# Fitting a minibinder to the sheet of a DUF317 protein

The target is a DUF317 domain-containing protein from Streptomycetaceae, and the sequence used here may be a single domain of it.

Target sequence: MTWASWTTRGVYSGHGGVLTEEVGPLSGDLTVHTTWADDTAQITVQYTDAADWFTMSGSPVPCSSEEESRSLHEAVVNAVRRGSAATVPAACLEPDRPAGESAAE

The binder is a 72-residue miniprotein that starts as: GPARPRVRVLEARRLPDGTVMIRARLVDEGEPVRDYDDNPAIDPKDPRALPVPVIDPKGRAYPIVIPESLIQ

Predicted complex (target, then binder):
């Protein structure tokens, strides 16, 4: 199986940081990692250069293409910079999709 | 116990904002080792070496180092 990933290190979080499943909020100098495979994106964060990785709340999310995963990664990095216990944002889809983006069941 | 699978880097790119993109796959048991994939002989402090975090689709983390010349 082949996958793509996007890694941005040195992302300084806004106040309130990002919410993770394992340890609650993280804030400071963070590395953001997005793994895209099998129509799914997984978003993980660490304190930069640390050993442990944590699951950003809202991960995993549906993601239908590699280019969409790149756009999602950029949106996540921006959400981390905003802080306020950030979670994975809704996918940034083209507005021409019928009936709202990513309808949840 | 069973060995953790090895990772092969197929492509690596650095974007203008400093984001690194990696395309990778797991190396099947018995496949020949390539010199530039996940080469454990590369000293992570070598200035030509780039430590790249890799997390596979199952959430396993791999502390790999690749030669900077692999980054496009």
């Amino acid at each position: 199986m082949t996958w793509a990933s996007w890694t941005t290190r040195g992302v300084y979080s806004g106040h309130g940081g990002v919410l993770t499943e394992e340890v609650g909020p993280l804030s400071g100098d963070l590395t953001v990692h997005t793994t895209w495979a099998d129509d799914t994106a997984q978003i993980t964060v660490q304190y930069t250069d640390a050993a442990d990785w944590f699951t950003m709340s809202g991960s995993p999310v549906p993601c239908s293409s590699e280019e969409e995963s790149r756009s999602l990664h950029e949106a996540v990095v921006n959400a981390v910079r905003r802080g306020s216990a950030a979670t994975v944002p809704a996918a940034c889809l083209e507005p021409d999709r019928p009936a709202g983006e990513s309808a949840a069941e | 116990g069973p060995a953790r699978p090895r990772v092969r880097v197929l492509e690596a790119r650095r974007l203008p904002d400093g984001t690194v993109m990696i395309r990778a796959r797991l190396v099947d048991e018995g496949e020949p080792v390539r010199d530039y994939d996940d080469n454990p002989a590369i000293d992570p402090k070598d200035p030509r070496a780039l430590p790249v975090p890799v997390i596979d689709p199952k959430g396993r983390a791999y502390p790999i180092v690749i030669p900077e010349s692999l980054i496009q």

The target's site centres on a strand running from W3 to T8, with M1 and T2 just before it. Other strands contribute H33, T35, A37, Q42 and T44, a loop supplies W53, and E66, R70 and H73 are helical.

The binder's strand 2 pairs with the site, its V20, I22 and A24 making backbone hydrogen bonds to target T7, S5 and W3. Binder strands 1 and 3 add side-chain packing.

Every structure and change in binding described here is computed, and none is measured. Mutations are always in the binder, and each candidate is built from and compared with the current lead, initially the starting design.

## Strands 2 and 3 and their neighbours

The first candidate is I22V/I55K/P57I. I22 pairs with target S5. I55, in strand 3, packs against target H33, T44 and W53 and hydrogen-bonds through its backbone to T35. P57, in the following loop, rests on target M1, W3 and A37, with a backbone bond to Q42. The combination is predicted to weaken binding. V22 keeps its pairing, but K55 only grazes target Q42, I57 has no stable contact, and the binder shifts. Losing two well-packed side chains is the likely cost, although their shares cannot be separated.

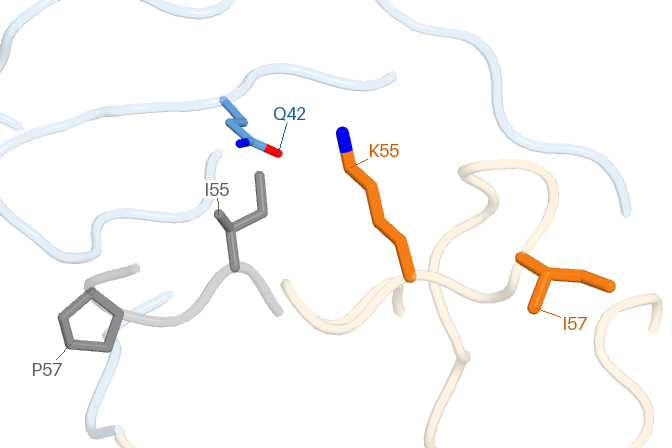
I55K and P57I near target Q42, with the old binder laid onto the new pose; old side chains are gray, new ones orange and target residues blue. Dashes in these pictures mark polar contacts in a single prediction; the text follows the consensus of the predictions, so the two can differ.

Next comes M21S/L26F/P57A. In strand 2, M21 lies against target W6 and L26 against target W3, while P57 caps strand 3. These mutations are predicted to be harmful. S21 and F26 still reach their tryptophans, but A57 holds nothing steadily, and binder I55 loses target T35 and W53. The proline ring may both fill space and hold the nearby backbone in position.

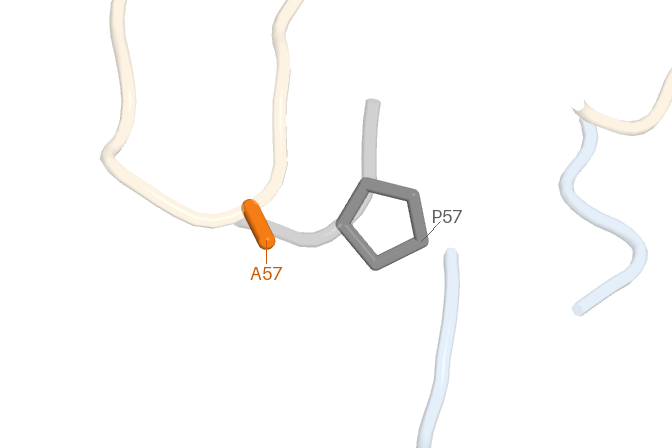
P57A, with the old binder laid onto the new pose and no target residue close enough to draw.

L15E/R23I/L26W changes strands 1 and 2. L15 packs on target W6 and R70, R23 touches target T2 and forms a salt bridge with E66, and L26 meets target W3. Binding is predicted to weaken. E15 gains a salt bridge to target R70 but gives up W6, I23 cannot replace the bridge to E66, and W26 stays on target W3. Binder I55 also loses much of its hold. One new charge pair apparently cannot repay these losses.

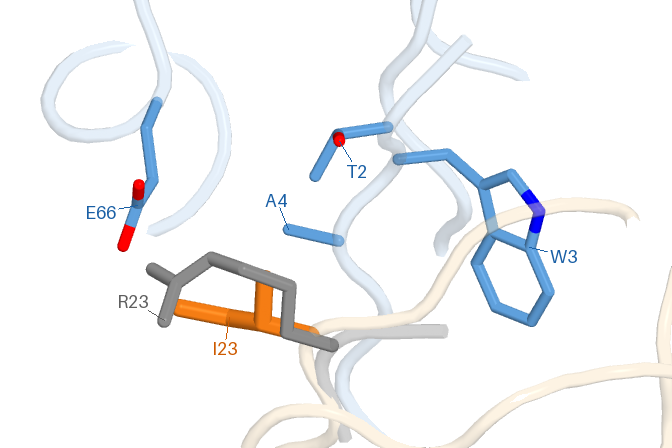
R23I beside target T2, W3, A4 and E66.

## The binder's loops and strand 3

V33F/P51V/E68D alters two loop residues and P51 in strand 3, none in steady contact with the target. This set is predicted to strengthen binding, and it becomes the current lead. The new side chains make no lasting contact either, but binder V54 now packs on target S5. Valine suits a strand better than proline does, so P51V may help strand 3 settle, though no mutation here is tested alone.

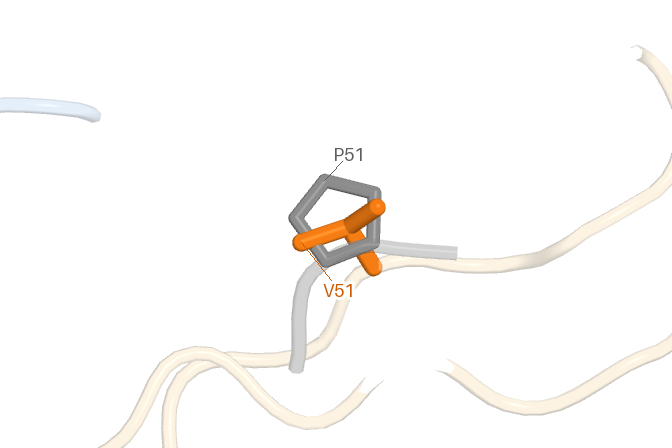
P51V, with no target residue near enough to show.

P32E replaces a loop proline that has no regular partner on the target. The mutation is predicted to be harmful. E32 finds no partner either, so the contacts offer no explanation. Proline restricts the backbone, and removing it may loosen the loop.

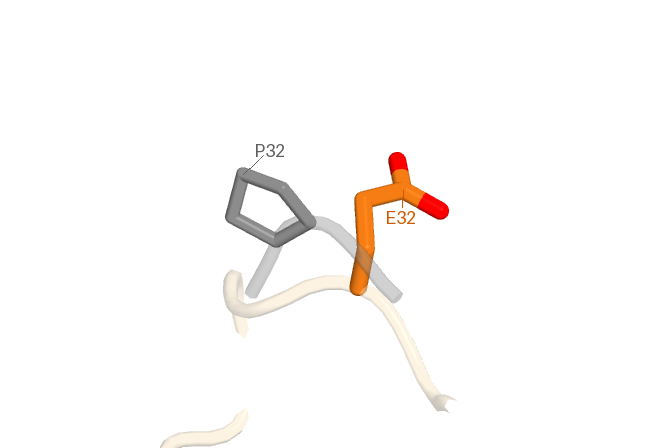
P32E on its own, with no target residue in drawing range.

P32E/D35N/P47L combines that mutation with two more at loop positions lacking steady target contacts. Here binding is predicted to weaken greatly. The new residues stay off the target, yet binder P53 loses its packing and backbone bond to target T7 and picks up H33, while binder V54 leaves target S5. The loops may help position strand 3.

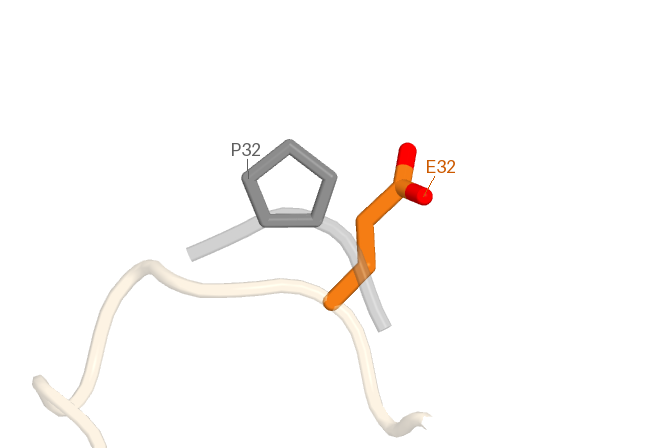
P32E within P32E/D35N/P47L, with no target residue close enough to draw.

D35N alone removes the charge from a loop residue that does not steadily touch the target. It is predicted to weaken binding. No change in contacts accounts for this. Aspartate often secures turns through local hydrogen bonds, which asparagine may reproduce imperfectly.

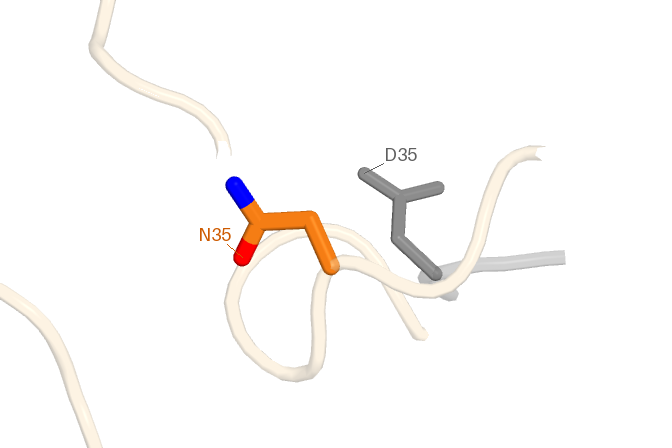
D35N, with the old binder laid onto the new pose and no target residue nearby to show.

P53H changes a strand 3 proline that packs on target T7 and W53 and makes a backbone bond to T7. The swap is predicted to be harmful. H53 merely brushes target T7, H33 and Q46, and binder V52 and V54 lose target T7 and S5, respectively. The compact proline probably fits this spot better than a larger, polar ring.

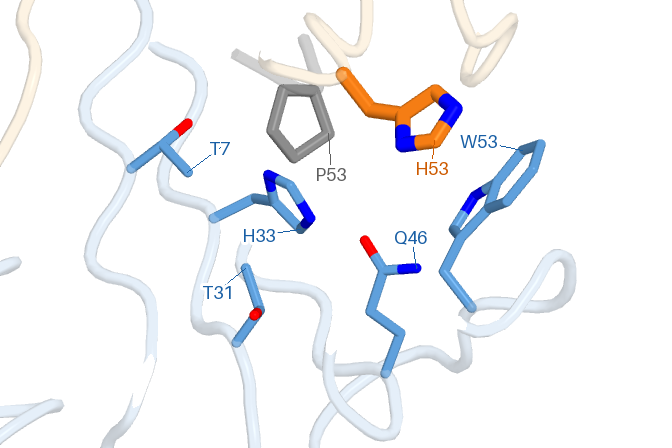
P53H among target T7, T31, H33, Q46 and W53.

R4L/P32E/D35N joins two earlier mutations with one at R4, another loop residue without a stable target contact. The predicted harm is large. None of the new residues engages the target, and binder P53 and V54 slip just as they do with P32E/D35N/P47L. The costs of the shared P32E and D35N may add up, but the pair is never tested without a third mutation.

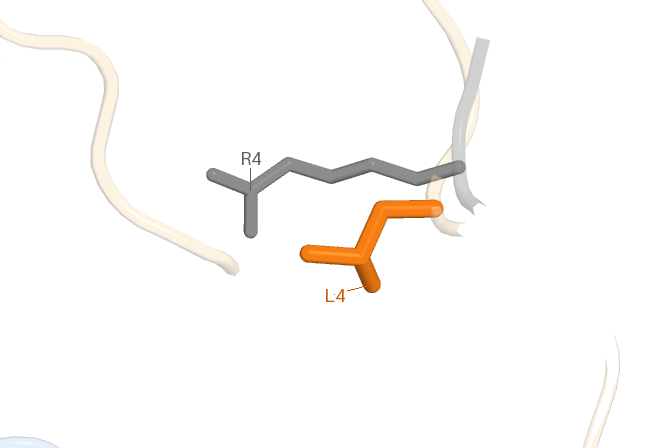
R4L, with no target residue close enough to appear.

## Around target W3, S5 and T7

In I22V/L26Y/P53L, the original residues pair with target S5, pack on target W3, and contact target T7 and W53, respectively. Together the mutations are predicted to weaken binding sharply. V22 keeps its backbone bond, and Y26 adds packing and a backbone bond to target M1. L53 lies on target H33, T44 and W53 instead of reaching T7, while binder I55 loses target H33 and binder V54 loses S5. The added contacts seem not to compensate for a displaced strand 3.

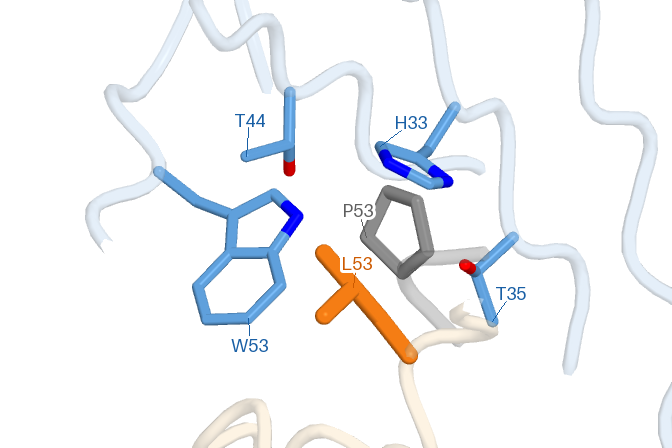
P53L with target H33, T35, T44 and W53, the old binder laid onto the new pose.

V54M lengthens a strand 3 side chain that packs on target W3 and S5. It is predicted to be helpful and joins V33F/P51V/E68D in the current lead. M54 has the same two partners, and a few contacts even disappear, including the backbone bond from binder P53 to target T7. The flexible methionine may fill the space beside the tryptophan more snugly than valine does.

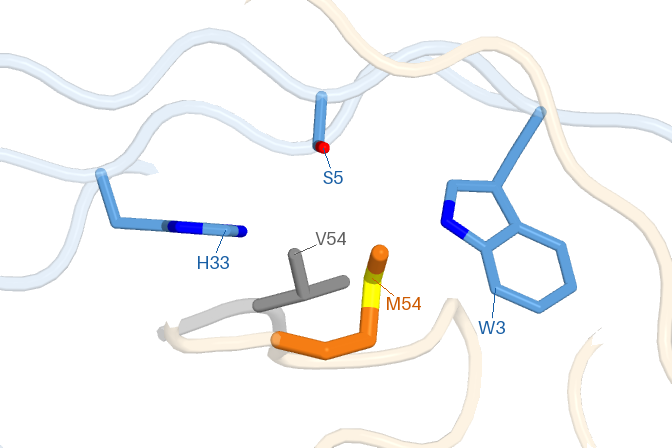
V54M next to target W3, S5 and H33.

## The paired strand and the surfaces beside it

T19Y sits at one end of strand 2, where T19 packs on target W6 and hydrogen-bonds to T8. Binding is predicted to weaken severely. The binder has no reliable modelled placement, so new contacts cannot be read. Tyrosine is probably too bulky here, and its hydroxyl lies too far out to replace threonine's.

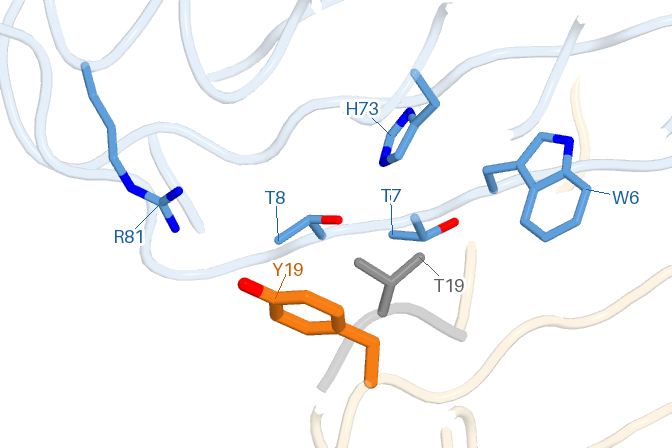
T19Y laid onto the earlier design's pose, near target W6, T7, T8, H73 and R81.

I22L/R23Y/D56W changes the residue paired with target S5, the arginine that contacts target T2 and E66, and a strand 3 aspartate lying against target W3. The trio is predicted to be very harmful. Again, no trustworthy arrangement of the complex emerges. The missing salt bridge, crowding at target W3 and leucine's weaker preference for strands could each contribute.

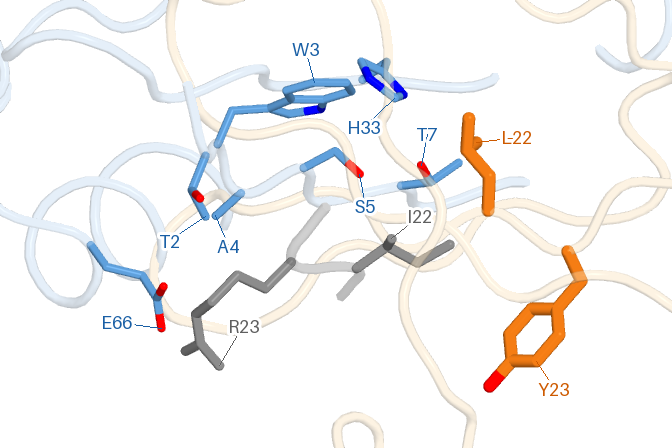
R23Y and I22L laid onto the earlier design's pose, with target residues including T2, W3, S5 and E66.

P5S/M54V/D68E changes a loop proline and reverses two earlier mutations. Of the three old residues, only M54 steadily touches the target, at W3 and S5. This candidate is predicted to weaken binding. V54 keeps both partners and binder P53 regains its bond to target T7, while binder P57 loses its bond to target Q42. The result agrees with methionine fitting better at 54, although the loop mutations may also matter.

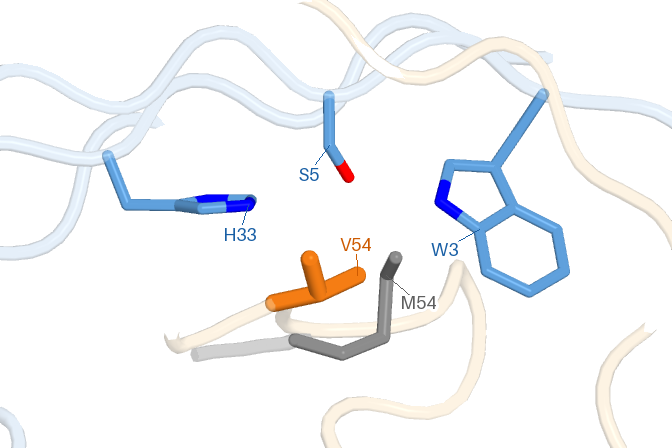
M54V beside target W3, S5 and H33.

R25V/L26Q/I55L spans both main strands. R25 only skims target M1, T2 and W3, and L26 packs on target W3. I55 packs on target H33 and W53, with backbone bonds to H33 and T35. A large loss of binding is predicted. V25 remains peripheral, and Q26 keeps target W3 and adds M1. L55 moves to target T35 and Q42, leaving H33 and W53, and binder P57 comes off target W3. Isoleucine's branched shape may matter here as well as its hydrophobicity.

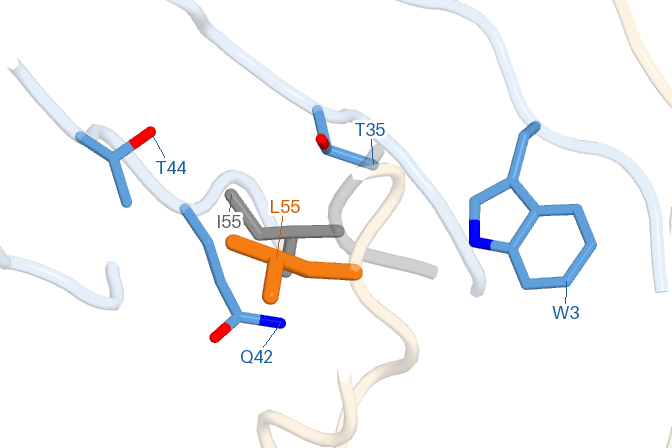
I55L with target W3, T35, Q42 and T44, the old binder laid onto the new pose.

L10V/R25Y/P53E changes one residue in each strand. L10 and R25 lightly touch the start of the target chain, while P53 packs on target T7 and W53. The changes are predicted to be strongly harmful. V10 has no steady contact and Y25 stays marginal. E53 keeps target W53 and makes a backbone bond to H33, but loses T7. All three replacements for P53 give up firm packing on that threonine, suggesting that the proline helps seat strand 3.

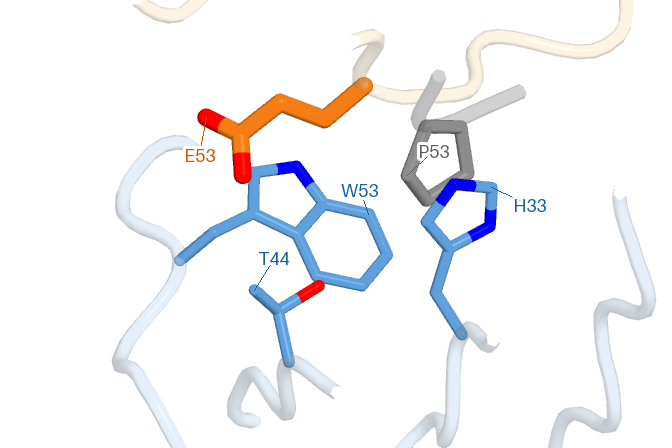
P53E near target H33, T44 and W53, with the old binder laid onto the new pose.

A24R enlarges a strand 2 alanine that both pairs with and packs against target W3. It is predicted to weaken binding greatly. R24 keeps those contacts and adds a hydrogen bond to target S5. However, binder I55 loses its backbone bonds to target H33 and T35, and binder P53 moves from target T7 to H33. The long side chain probably wedges strand 3 out of place.

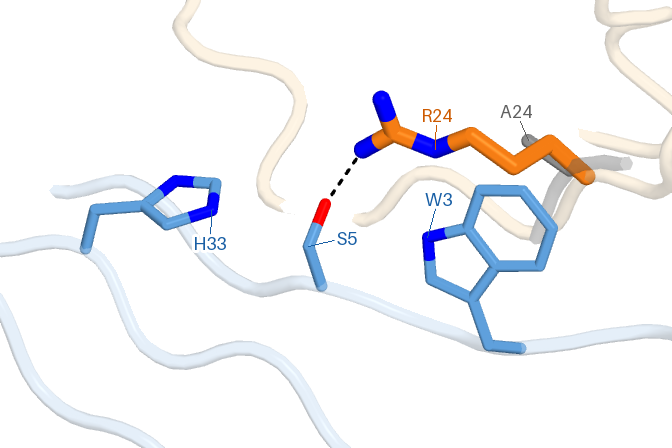
A24R beside target W3, S5 and H33.

## The whole interface

The best design carries V33F/P51V/V54M/E68D. It is predicted to bind much more strongly than the starting design, and its interface is modelled with confidence.

Final sequence: GPARPRVRVLEARRLPDGTVMIRARLVDEGEPFRDYDDNPAIDPKDPRALVVPMIDPKGRAYPIVIPDSLIQ

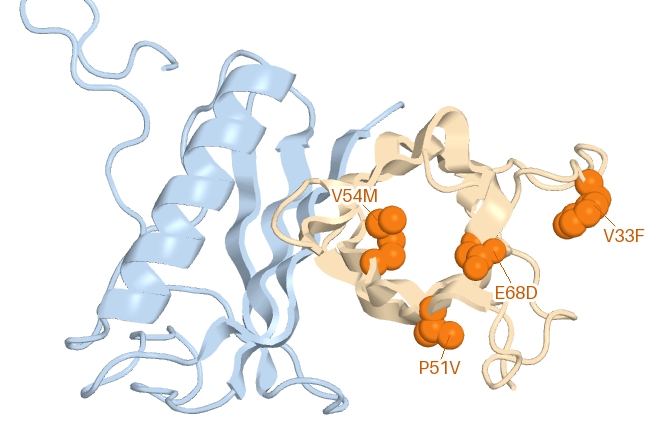
The final complex, with the target pale blue, the binder pale orange and side chains that differ from the start shown as orange spheres.

## What this target wants

The predictions favor a binder whose strand pairs with target W3, S5 and T7 through positions 24, 22 and 20. Position 24 suits a small side chain, and position 19 a compact one that can hydrogen-bond to target T8. Binder V7 and L26 cover target W3, binder L15 and M21 cover target W6, and binder R23 supplies a positive charge for target E66.

Along strand 3 and just beyond it, the favored pattern is proline at 53 against target T7 and W53, methionine at 54 against target W3 and S5, isoleucine at 55 against target H33 and W53, and proline at 57 against target M1, W3 and A37. Single mutations directly support the choices at 19, 24, 53 and 54. The others rest on contacts or combined mutations and are less certain.

The predictions argue against bulky residues at binder positions 19 and 24, and against casually replacing binder P32 and D35, which matter without steadily touching the target. They also argue against gaining a hydrogen bond or salt bridge at the price of unseating strand 3.